Researcher: The target is a HIRAN domain-containing protein from Marseilleviridae: MDKVNSLLAKKKFGKAYALLRVGDVVVIQKKGEKFPEEETEIVLSKTEGKLTTFYGSMFGYLPRDTSEILRVVGHEENAEERFGFVLE

The starting minibinder is: GKRIYAASVREVDADYEGEPRRFYRIVVRYTDDDGSRREFIIQAAVEALRDALGRELSDEELVARARRLFERFVAAR

The predicted pose of the binder on its target:
Amino acid sequence: MDKVNSLLAKKKFGKAYALLRVGDVVVIQKKGEKFPEEETEIVLSKTEGKLTTFYGSMFGYLPRDTSEILRVVGHEENAEERFGFVLE
Amino acid sequence: GKRIYAASVREVDADYEGEPRRFYRIVVRYTDDDGSRREFIIQAAVEALRDALGRELSDEELVARARRLFERFVAAR
């Protein structure tokens, strides 16, 4: 957690992507810049440099780029089994 | 208990974070314990599912997965 957050803060997104895990609970910086807005999402997959996340407040599944992650704040051990819409 | 009586999928365009995105909107309709009819709604970006799976899911596959989420998050309560 501390390593990946250091890499994110330094904008070393390729290295941060490599350390991110399915189940990581991440804080996302939302686009649409009226005010900086943050939301918590859960990483469900990593594929070819891309992420798919789960946004529990609306049962949403979103494409994300590592550059949208501000920090990792936790880890859900069974995230794929519990929230995995796309994984069987 | 809670019982599903209908489920449907459609694709919708929505403005999300300042840009249009295409979502599957999956609606599971059920009768709650008190007899009320309610909806459990999942919205999944089409791009997110393609990125994760490398293929498209049929409406039937989308509904089947939505029913599993319903069982975990709604029926188990």
């Amino acid at each position: 957690m501390d390593k990946v957050n250091s890499l994110l803060a330094k904008k070393k997104f390729g290295k941060a992507y490599a350390l991110l895990r399915v189940g990581d609970v991440v804080v996302i910086q939302k686009k649409g810049e009226k005010f900086p807005e943050e939301e918590t999402e859960i990483v469900l997959s990593k594929t070819e440099g891309k992420l798919t996340t789960f946004y529990g407040s609306m049962f949403g599944y979103l494409p994300r780029d590592t550059s949208e992650i501000l920090r990792v704040v936790g880890h859900e051990e069974n995230a794929e089994e519990r929230f995995g819409f796309v994984l069987e | 208990g809670k019982r599903i009586y209908a489920a449907s999928v459609r694709e919708v365009d929505a403005d999300y974070e300042g840009e249009p995105r295409r979502f599957y909107r999956i609606v599971v309709r059920y009768t709650d314990d008190d007899g009320s009819r309610r909806e459990f709604i999942i919205q999944a970006a089409v791009e997110a599912l393609r990125d994760a799976l490398g293929r498209e899911l049929s409406d039937e596959e989308l509904v089947a997965r939505a029913r599993r989420l319903f069982e975990r998050f709604v029926a188990a309560r």

Modeller: Every structure and outcome here comes from computation, and none is measured in an experiment.

Researcher: What happens with A to R at position 48 and L to I at position 53, both in the binder's first helix?

Modeller: Binder A48 rests against target L62 and P63, and its backbone hydrogen-bonds to target T52, while binder L53 touches target V86. Predicted binding is greatly reduced, and the starting design stays the running best. The variant cannot be placed reliably on the target. Arginine may be too large for the space alanine occupies, but the two mutations cannot be separated.

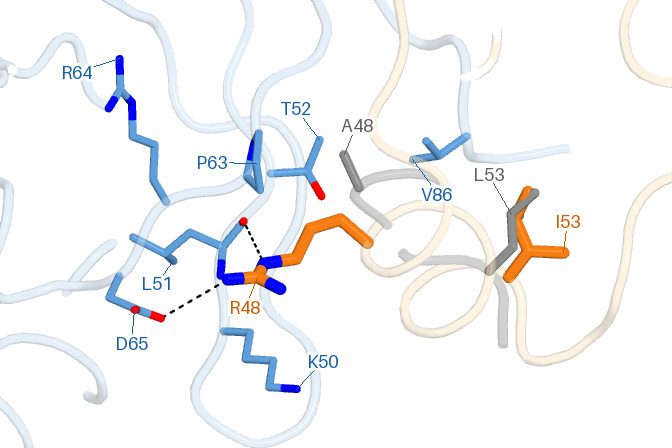
A to R at position 48 and L to I at position 53, old side chains in gray and new in orange, with target residues including T52, P63 and V86 in blue. The close-ups each come from a single predicted structure, whose polar contacts are dashed; some don't hold up in repeat predictions, and the text doesn't count them.

Researcher: What about R to S at position 21 and I to V at position 26, in the second strand?

Modeller: Binder R21 only grazes target P63, and I26 leans on target F85. Predicted binding is unchanged, so neither mutation is kept. Neither new residue holds a steady contact with the target, which suggests that both original contacts are dispensable.

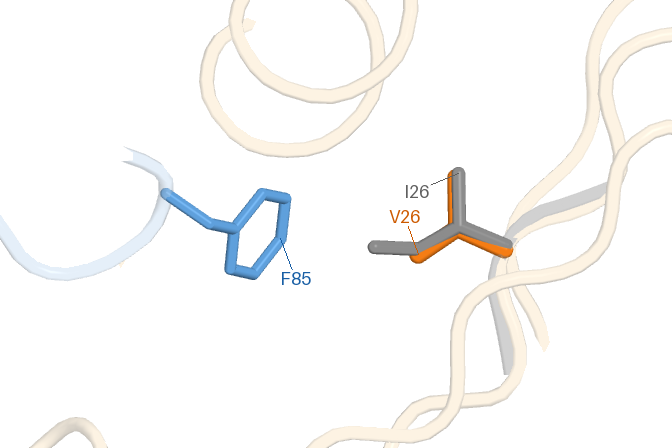
I to V at position 26, with target F85.

Researcher: And E to D at position 17, in a loop, with I to M at position 41, in the third strand?

Modeller: Binder E17 forms a salt bridge with target R64 and touches K30 and K31, but also lies near the target's acidic E39 and E68. Binder I41 brushes target M58 and F59. This pair is expected to help, and it becomes the running best. D17 keeps the salt bridge without the nearby like charges, while M41 remains marginal. Binder Y16 shifts from target L62 to M58, which binder F23 now touches too. The shorter acid plausibly keeps the attraction with less repulsion, though the gain belongs to the pair.

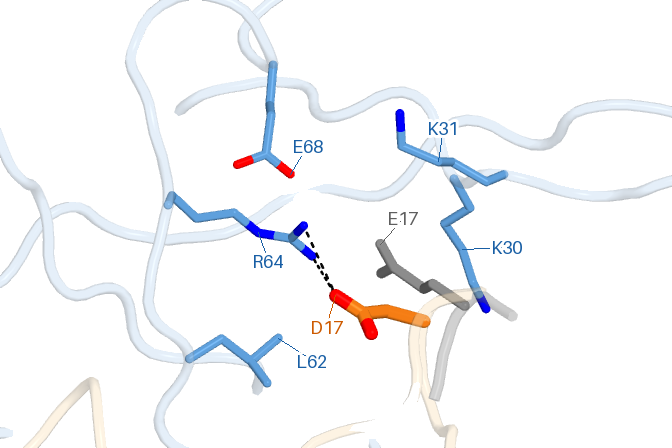
E to D at position 17, with target K30, K31, R64 and E68.

Researcher: In the second helix, how do L to F at position 62 and R to L at position 65 fare?

Modeller: Binder L62 and R65 both lie against target F85, and R65 hydrogen-bonds to its backbone. The variant is computed to be strongly unfavorable and is dropped. F62 has no stable target contact, and L65 touches target F85 and L87 but cannot supply the side-chain hydrogen bond. The fit around F85 seems to require more than hydrophobic bulk.

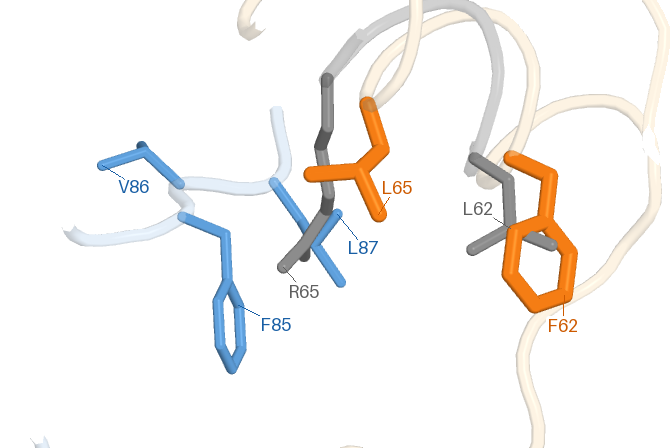
L to F at position 62 and R to L at position 65, with target F85, V86 and L87.

Researcher: What comes of A to V at position 52 and R to K at position 68, one in each helix?

Modeller: Both old residues make only glancing contacts, A52 with target S45, T47 and T52, and R68 with target L87 and E88. Predicted binding is reduced, so the running best stands. V52 reaches target V86, and binder K68 and R65 form salt bridges with target E88, but binder A48 loses its hydrogen bond to target T52. The branched valine may nudge the first helix out of place, at a cost the new salt bridges do not repay.

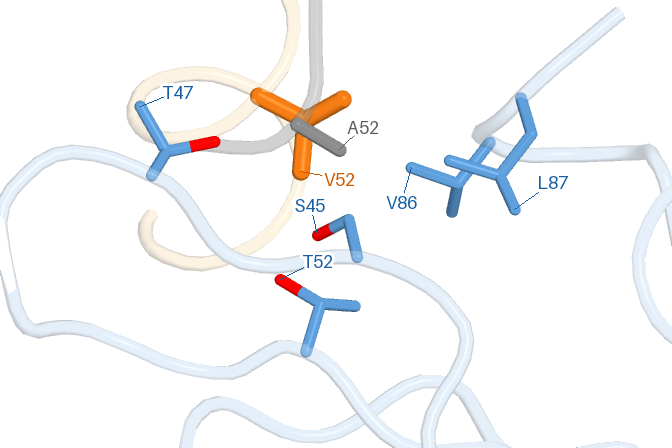
A to V at position 52, with target S45, T47, T52 and V86.

Researcher: What does L to Q at position 49 do on its own?

Modeller: Binder L49, in the first helix, sits against target F85. The mutation is expected to hurt badly and is discarded. Q49 still touches F85, but binder I42 loses target F59, and A48 loses its bond to target T52. A polar amide is probably costly to bury beside this aromatic ring.

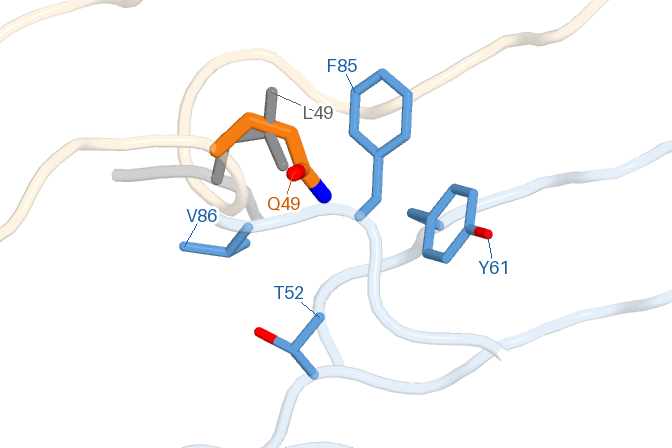
L to Q at position 49, with target T52, Y61, F85 and V86.

Researcher: And D to N at position 51, in the same helix?

Modeller: In the running best, binder D51 lies against target K50. Predicted binding is improved, and the mutation is carried forward. N51 keeps that contact, while binder Q43 gains target M58 and R65 gains target V86. The neutral amide may let the helix settle differently, but the contacts do not clearly explain why removing an acid beside a lysine helps.

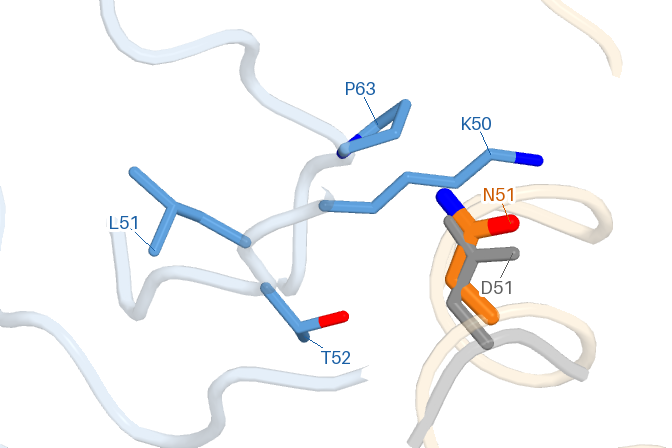
D to N at position 51, with target K50, L51, T52 and P63.

Researcher: How about A to L at position 44, in the third strand, with R to G at position 65?

Modeller: Binder A44 touches target Y61, and R65 lies along target F85 and V86, hydrogen-bonding to their backbone. The pair is computed to be unfavorable and is not kept. L44 reaches target G60, Y61 and F85, but G65 hardly meets the target, and binder Q43 loses its backbone hydrogen bond with target F59. Leucine may pry the paired strands apart, while glycine gives up arginine's bonds and may loosen the helix.

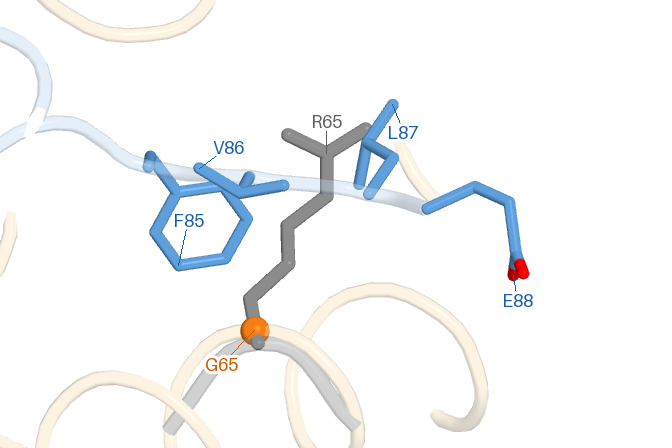
R to G at position 65, with target F85, V86, L87 and E88.

Researcher: What if A to I at position 44 comes with A to L at position 48?

Modeller: These binder alanines cover target Y61, L62 and P63, with the A48 backbone bonded to target T52. Predicted binding is sharply reduced, leaving the running best as it is. No trustworthy bound arrangement emerges. Both sites probably lie too close to the target for larger side chains, though either mutation could be responsible.

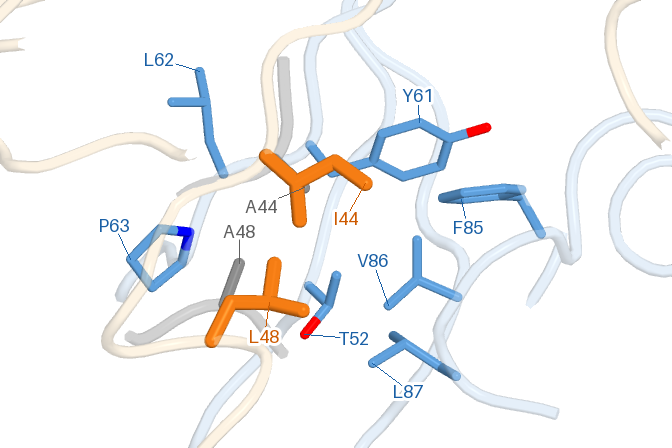
A to I at position 44 and A to L at position 48, with target T52, Y61, L62, P63 and F85.

Researcher: What follows from F to K at position 23, in the second strand, and L to V at position 49?

Modeller: Binder F23 covers target M58 and L62, and L49 meets target F85. These mutations are expected to hurt and are set aside. K23 makes no lasting target contact, and V49 touches target V86 instead of F85. Lost hydrophobic packing at either site could account for the result.

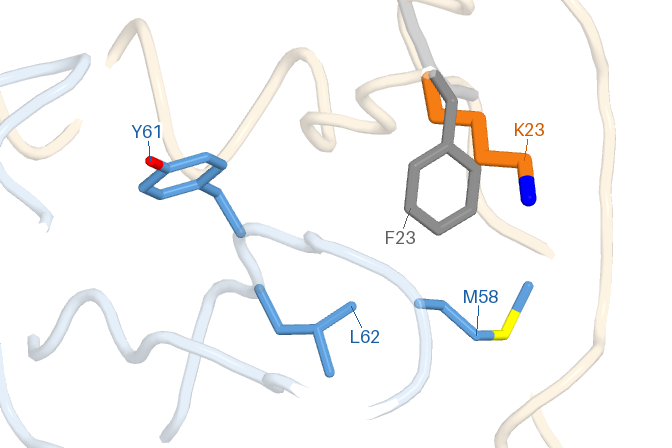
F to K at position 23, with target M58, Y61 and L62.

Researcher: And I to R at position 26 with E to R at position 47, in the first helix?

Modeller: Binder I26 contacts target F85, and E47 contacts target P63. The combination is computed to be highly unfavorable and is dropped. Its placement is too uncertain to read contacts from. One possible cause is a long, charged side chain at position 26 intruding among the hydrophobic residues around F85, but position 47 may contribute too.

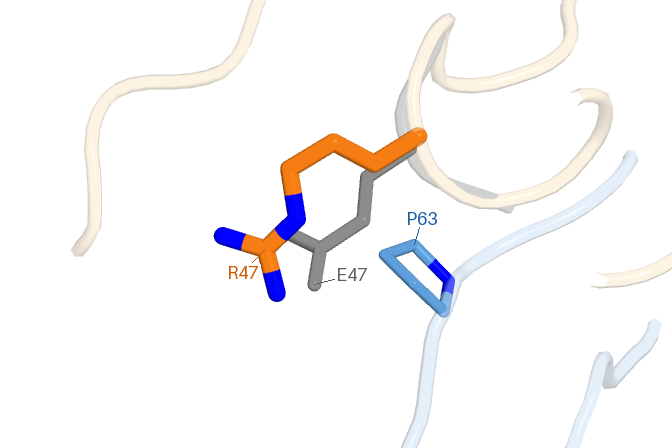
E to R at position 47, with target P63.

Researcher: What about I to Y at position 26 alone?

Modeller: The isoleucine's target partner is again F85. Predicted binding is greatly reduced, so I26 stays. Y26 has no steady hold on the target, binder F40 loses target F59, and binder Y16 moves from target M58 to E39, F59 and L62. Valine also gives up the F85 contact without an evident penalty, so the likelier problem is tyrosine's bulk or polar hydroxyl disturbing its surroundings.

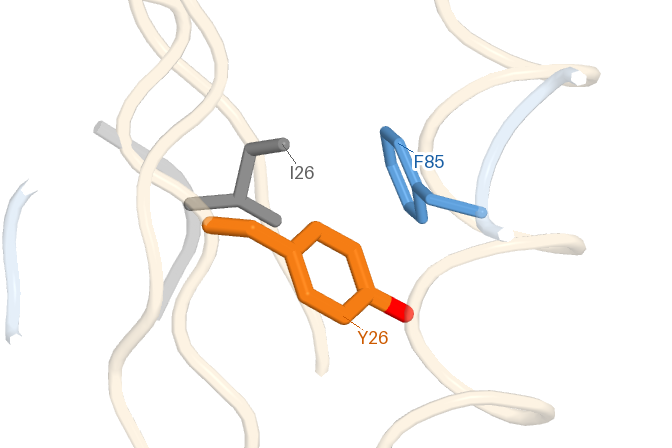
I to Y at position 26, with target F85.

Researcher: How do F to L at position 40, in the third strand, and F to S at position 73, in the second helix, turn out?

Modeller: Both binder rings touch target F59, and F73 also meets target R82 and F83. Predicted binding is about the same, and the running best is retained. L40 and S73 both still reach F59, S73 hydrogen-bonds to the R82 backbone, and binder L69 picks up F83. These adjustments may make up for the missing rings.

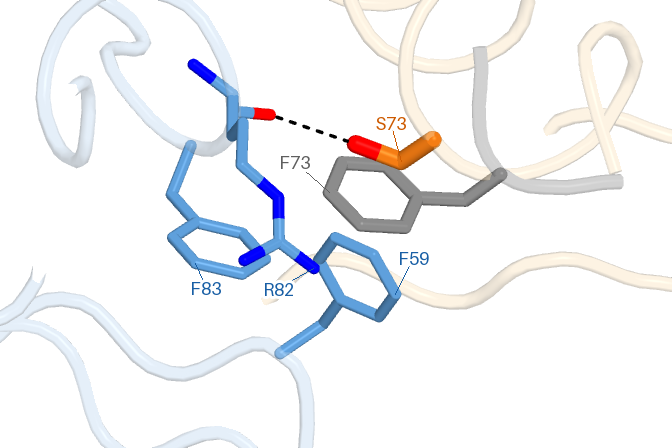
F to S at position 73, with target F59, R82 and F83.

Researcher: Back in the loop, what does D to N at position 17 do?

Modeller: Binder D17 forms the salt bridge with target R64. The mutation is expected to hurt, so the aspartate remains. N17 instead lies against target K30 and K31 and hydrogen-bonds to the K31 backbone. Because the two side chains are nearly the same size, the negative charge appears to be what matters.

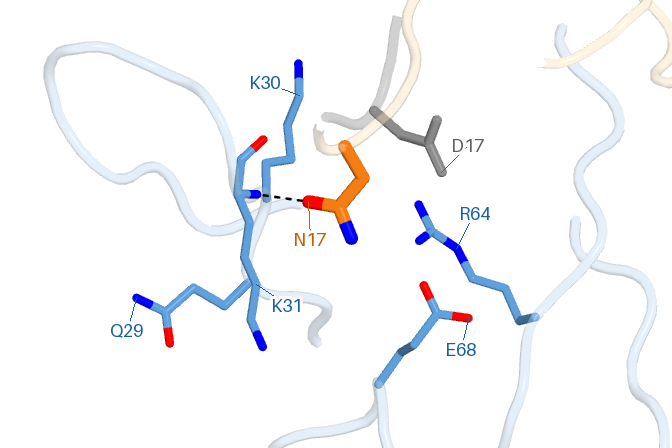
D to N at position 17, with the old binder overlaid on the new pose and target K30, K31, R64 and E68.

Researcher: And A to S at position 44?

Modeller: Binder A44 sits against target Y61. Serine is computed to be unfavorable and is not adopted. It keeps that contact, and binder A48 now touches Y61 too, so the contacts do not explain the loss. Burying a hydroxyl without a good partner may be the cost.

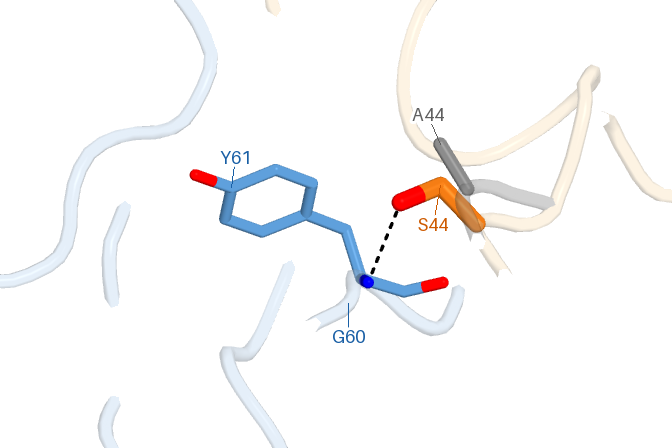
A to S at position 44, with target G60 and Y61.

Researcher: What happens with A to D at position 6, in the first strand, and F to E at position 73?

Modeller: Binder A6 has no regular target contact, while F73 touches target F59, R82 and F83. Predicted binding is unchanged, and neither mutation is carried forward. D6 stays out of the interface, and E73 keeps the ring's partners while adding a salt bridge with R82. That attraction may offset the smaller hydrophobic surface.

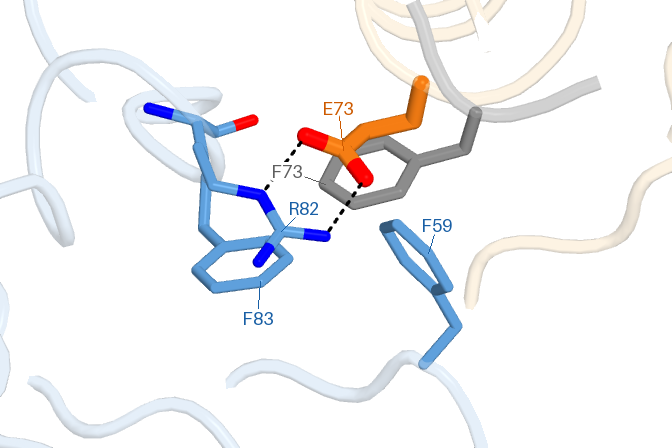
F to E at position 73, with target F59, R82 and F83.

Researcher: How about Q to E at position 43, in the third strand, with L to F at position 53?

Modeller: Binder Q43 touches target M58 and pairs backbone to backbone with target F59 and Y61, while L53 meets target V86. The variant is computed to be neutral, so the running best holds. E43 loses M58 but keeps the backbone bonds, and F53 touches both target F85 and V86. The strand pairing probably matters more than the side chain at position 43.

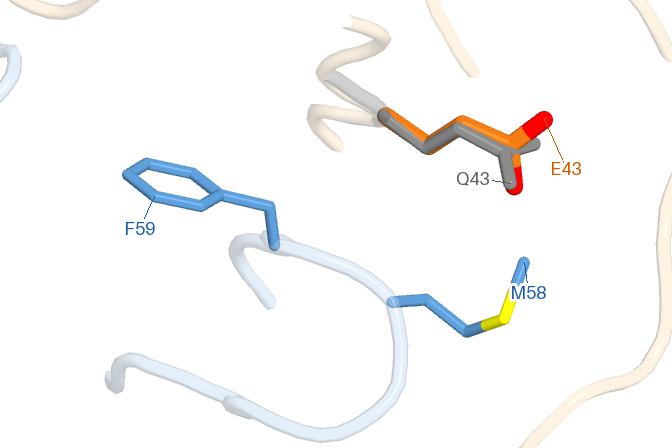
Q to E at position 43, with target M58 and F59.

Researcher: What does F to I at position 73 do by itself?

Modeller: The binder's ring lies against target F59, R82 and F83. The mutation is expected neither to help nor to hurt, and is not kept. I73 retains F59 and R82, while binder L69 takes over F83. Together with the serine and glutamate variants, this suggests a permissive position.

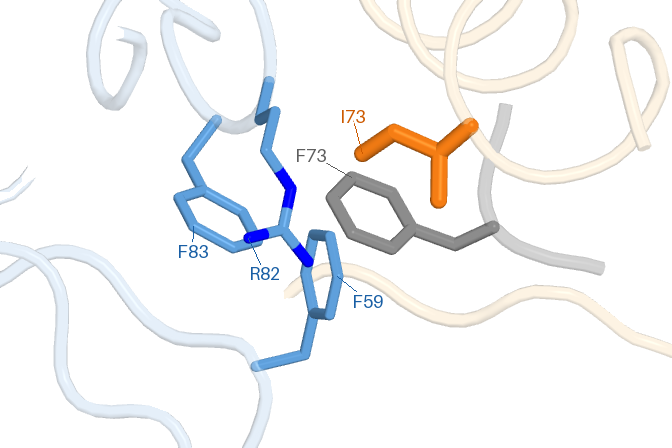
F to I at position 73, with target F59, R82 and F83.

Researcher: And Q to F at position 43 with L to R at position 69, in the second helix?

Modeller: Binder Q43 has its backbone pairing and its contact with target M58, and L69 touches target Y61 and F85. Predicted binding is essentially unchanged, and so the running best stays. F43 preserves glutamine's contacts. R69 turns toward target F59, R82 and F83 and hydrogen-bonds to the backbone of E81, R82 and G84, while binder F73 loses R82 and F83. The new polar bonds may balance the lost packing.

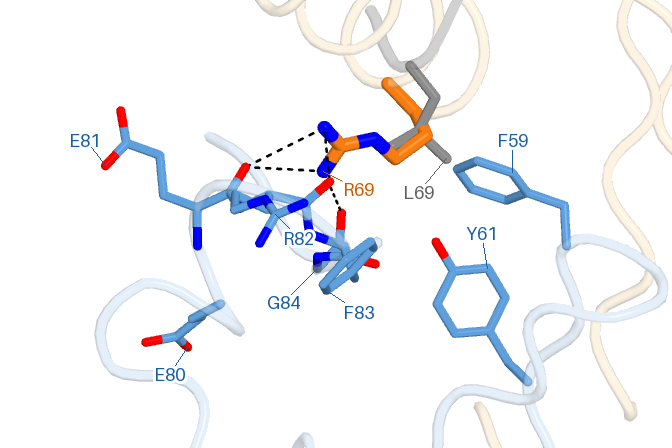
L to R at position 69, with target F59, Y61, E81, R82, F83 and G84.

Researcher: Which design is best overall?

Modeller: It combines E to D at position 17, I to M at position 41 and D to N at position 51. Its predicted binding is greatly improved over the start, and its interface is modelled with confidence. Its sequence is: GKRIYAASVREVDADYDGEPRRFYRIVVRYTDDDGSRREFMIQAAVEALRNALGRELSDEELVARARRLFERFVAAR

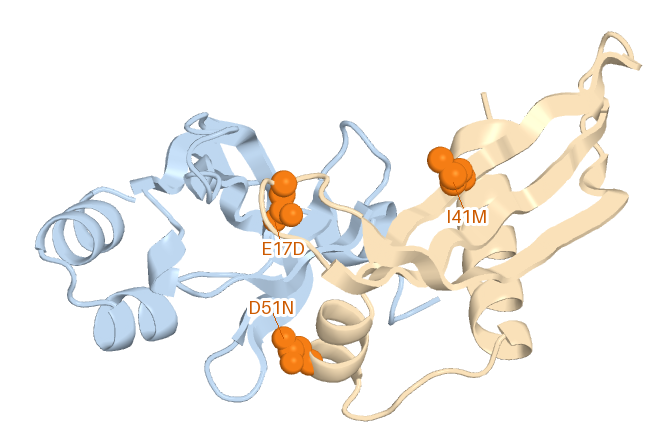
The whole final complex, with the target in pale blue, the binder in pale orange and the side chains that differ from the start as orange spheres.

Researcher: What does this target want from a binder?

Modeller: The predictions favor a binder strand whose backbone, at positions 43 and 45, pairs with target F59 and Y61. Close by, they favor alanine at binder positions 44, 48 and 52, although only position 44 is changed in isolation. Around target F85 they favor aliphatic side chains, with binder I26, I42, L49 and L62 surrounding the ring and R65 bonding to the target backbone. Binder F23 supplies hydrophobic cover for target M58 and L62. The evidence for binder positions 23, 62 and 65 comes from paired mutations, and that for 42 from contacts alone.

Among the polar contacts, the predictions favor a short acid at binder position 17, facing target R64, and a neutral amide at 51, beside target K50. Binder positions 40, 43, 69 and 73 accept the substitutions tried without a predicted gain. The changes to avoid are added bulk at 26, 44 or 48, polar side chains at 44 or 49, and loss of the negative charge at 17.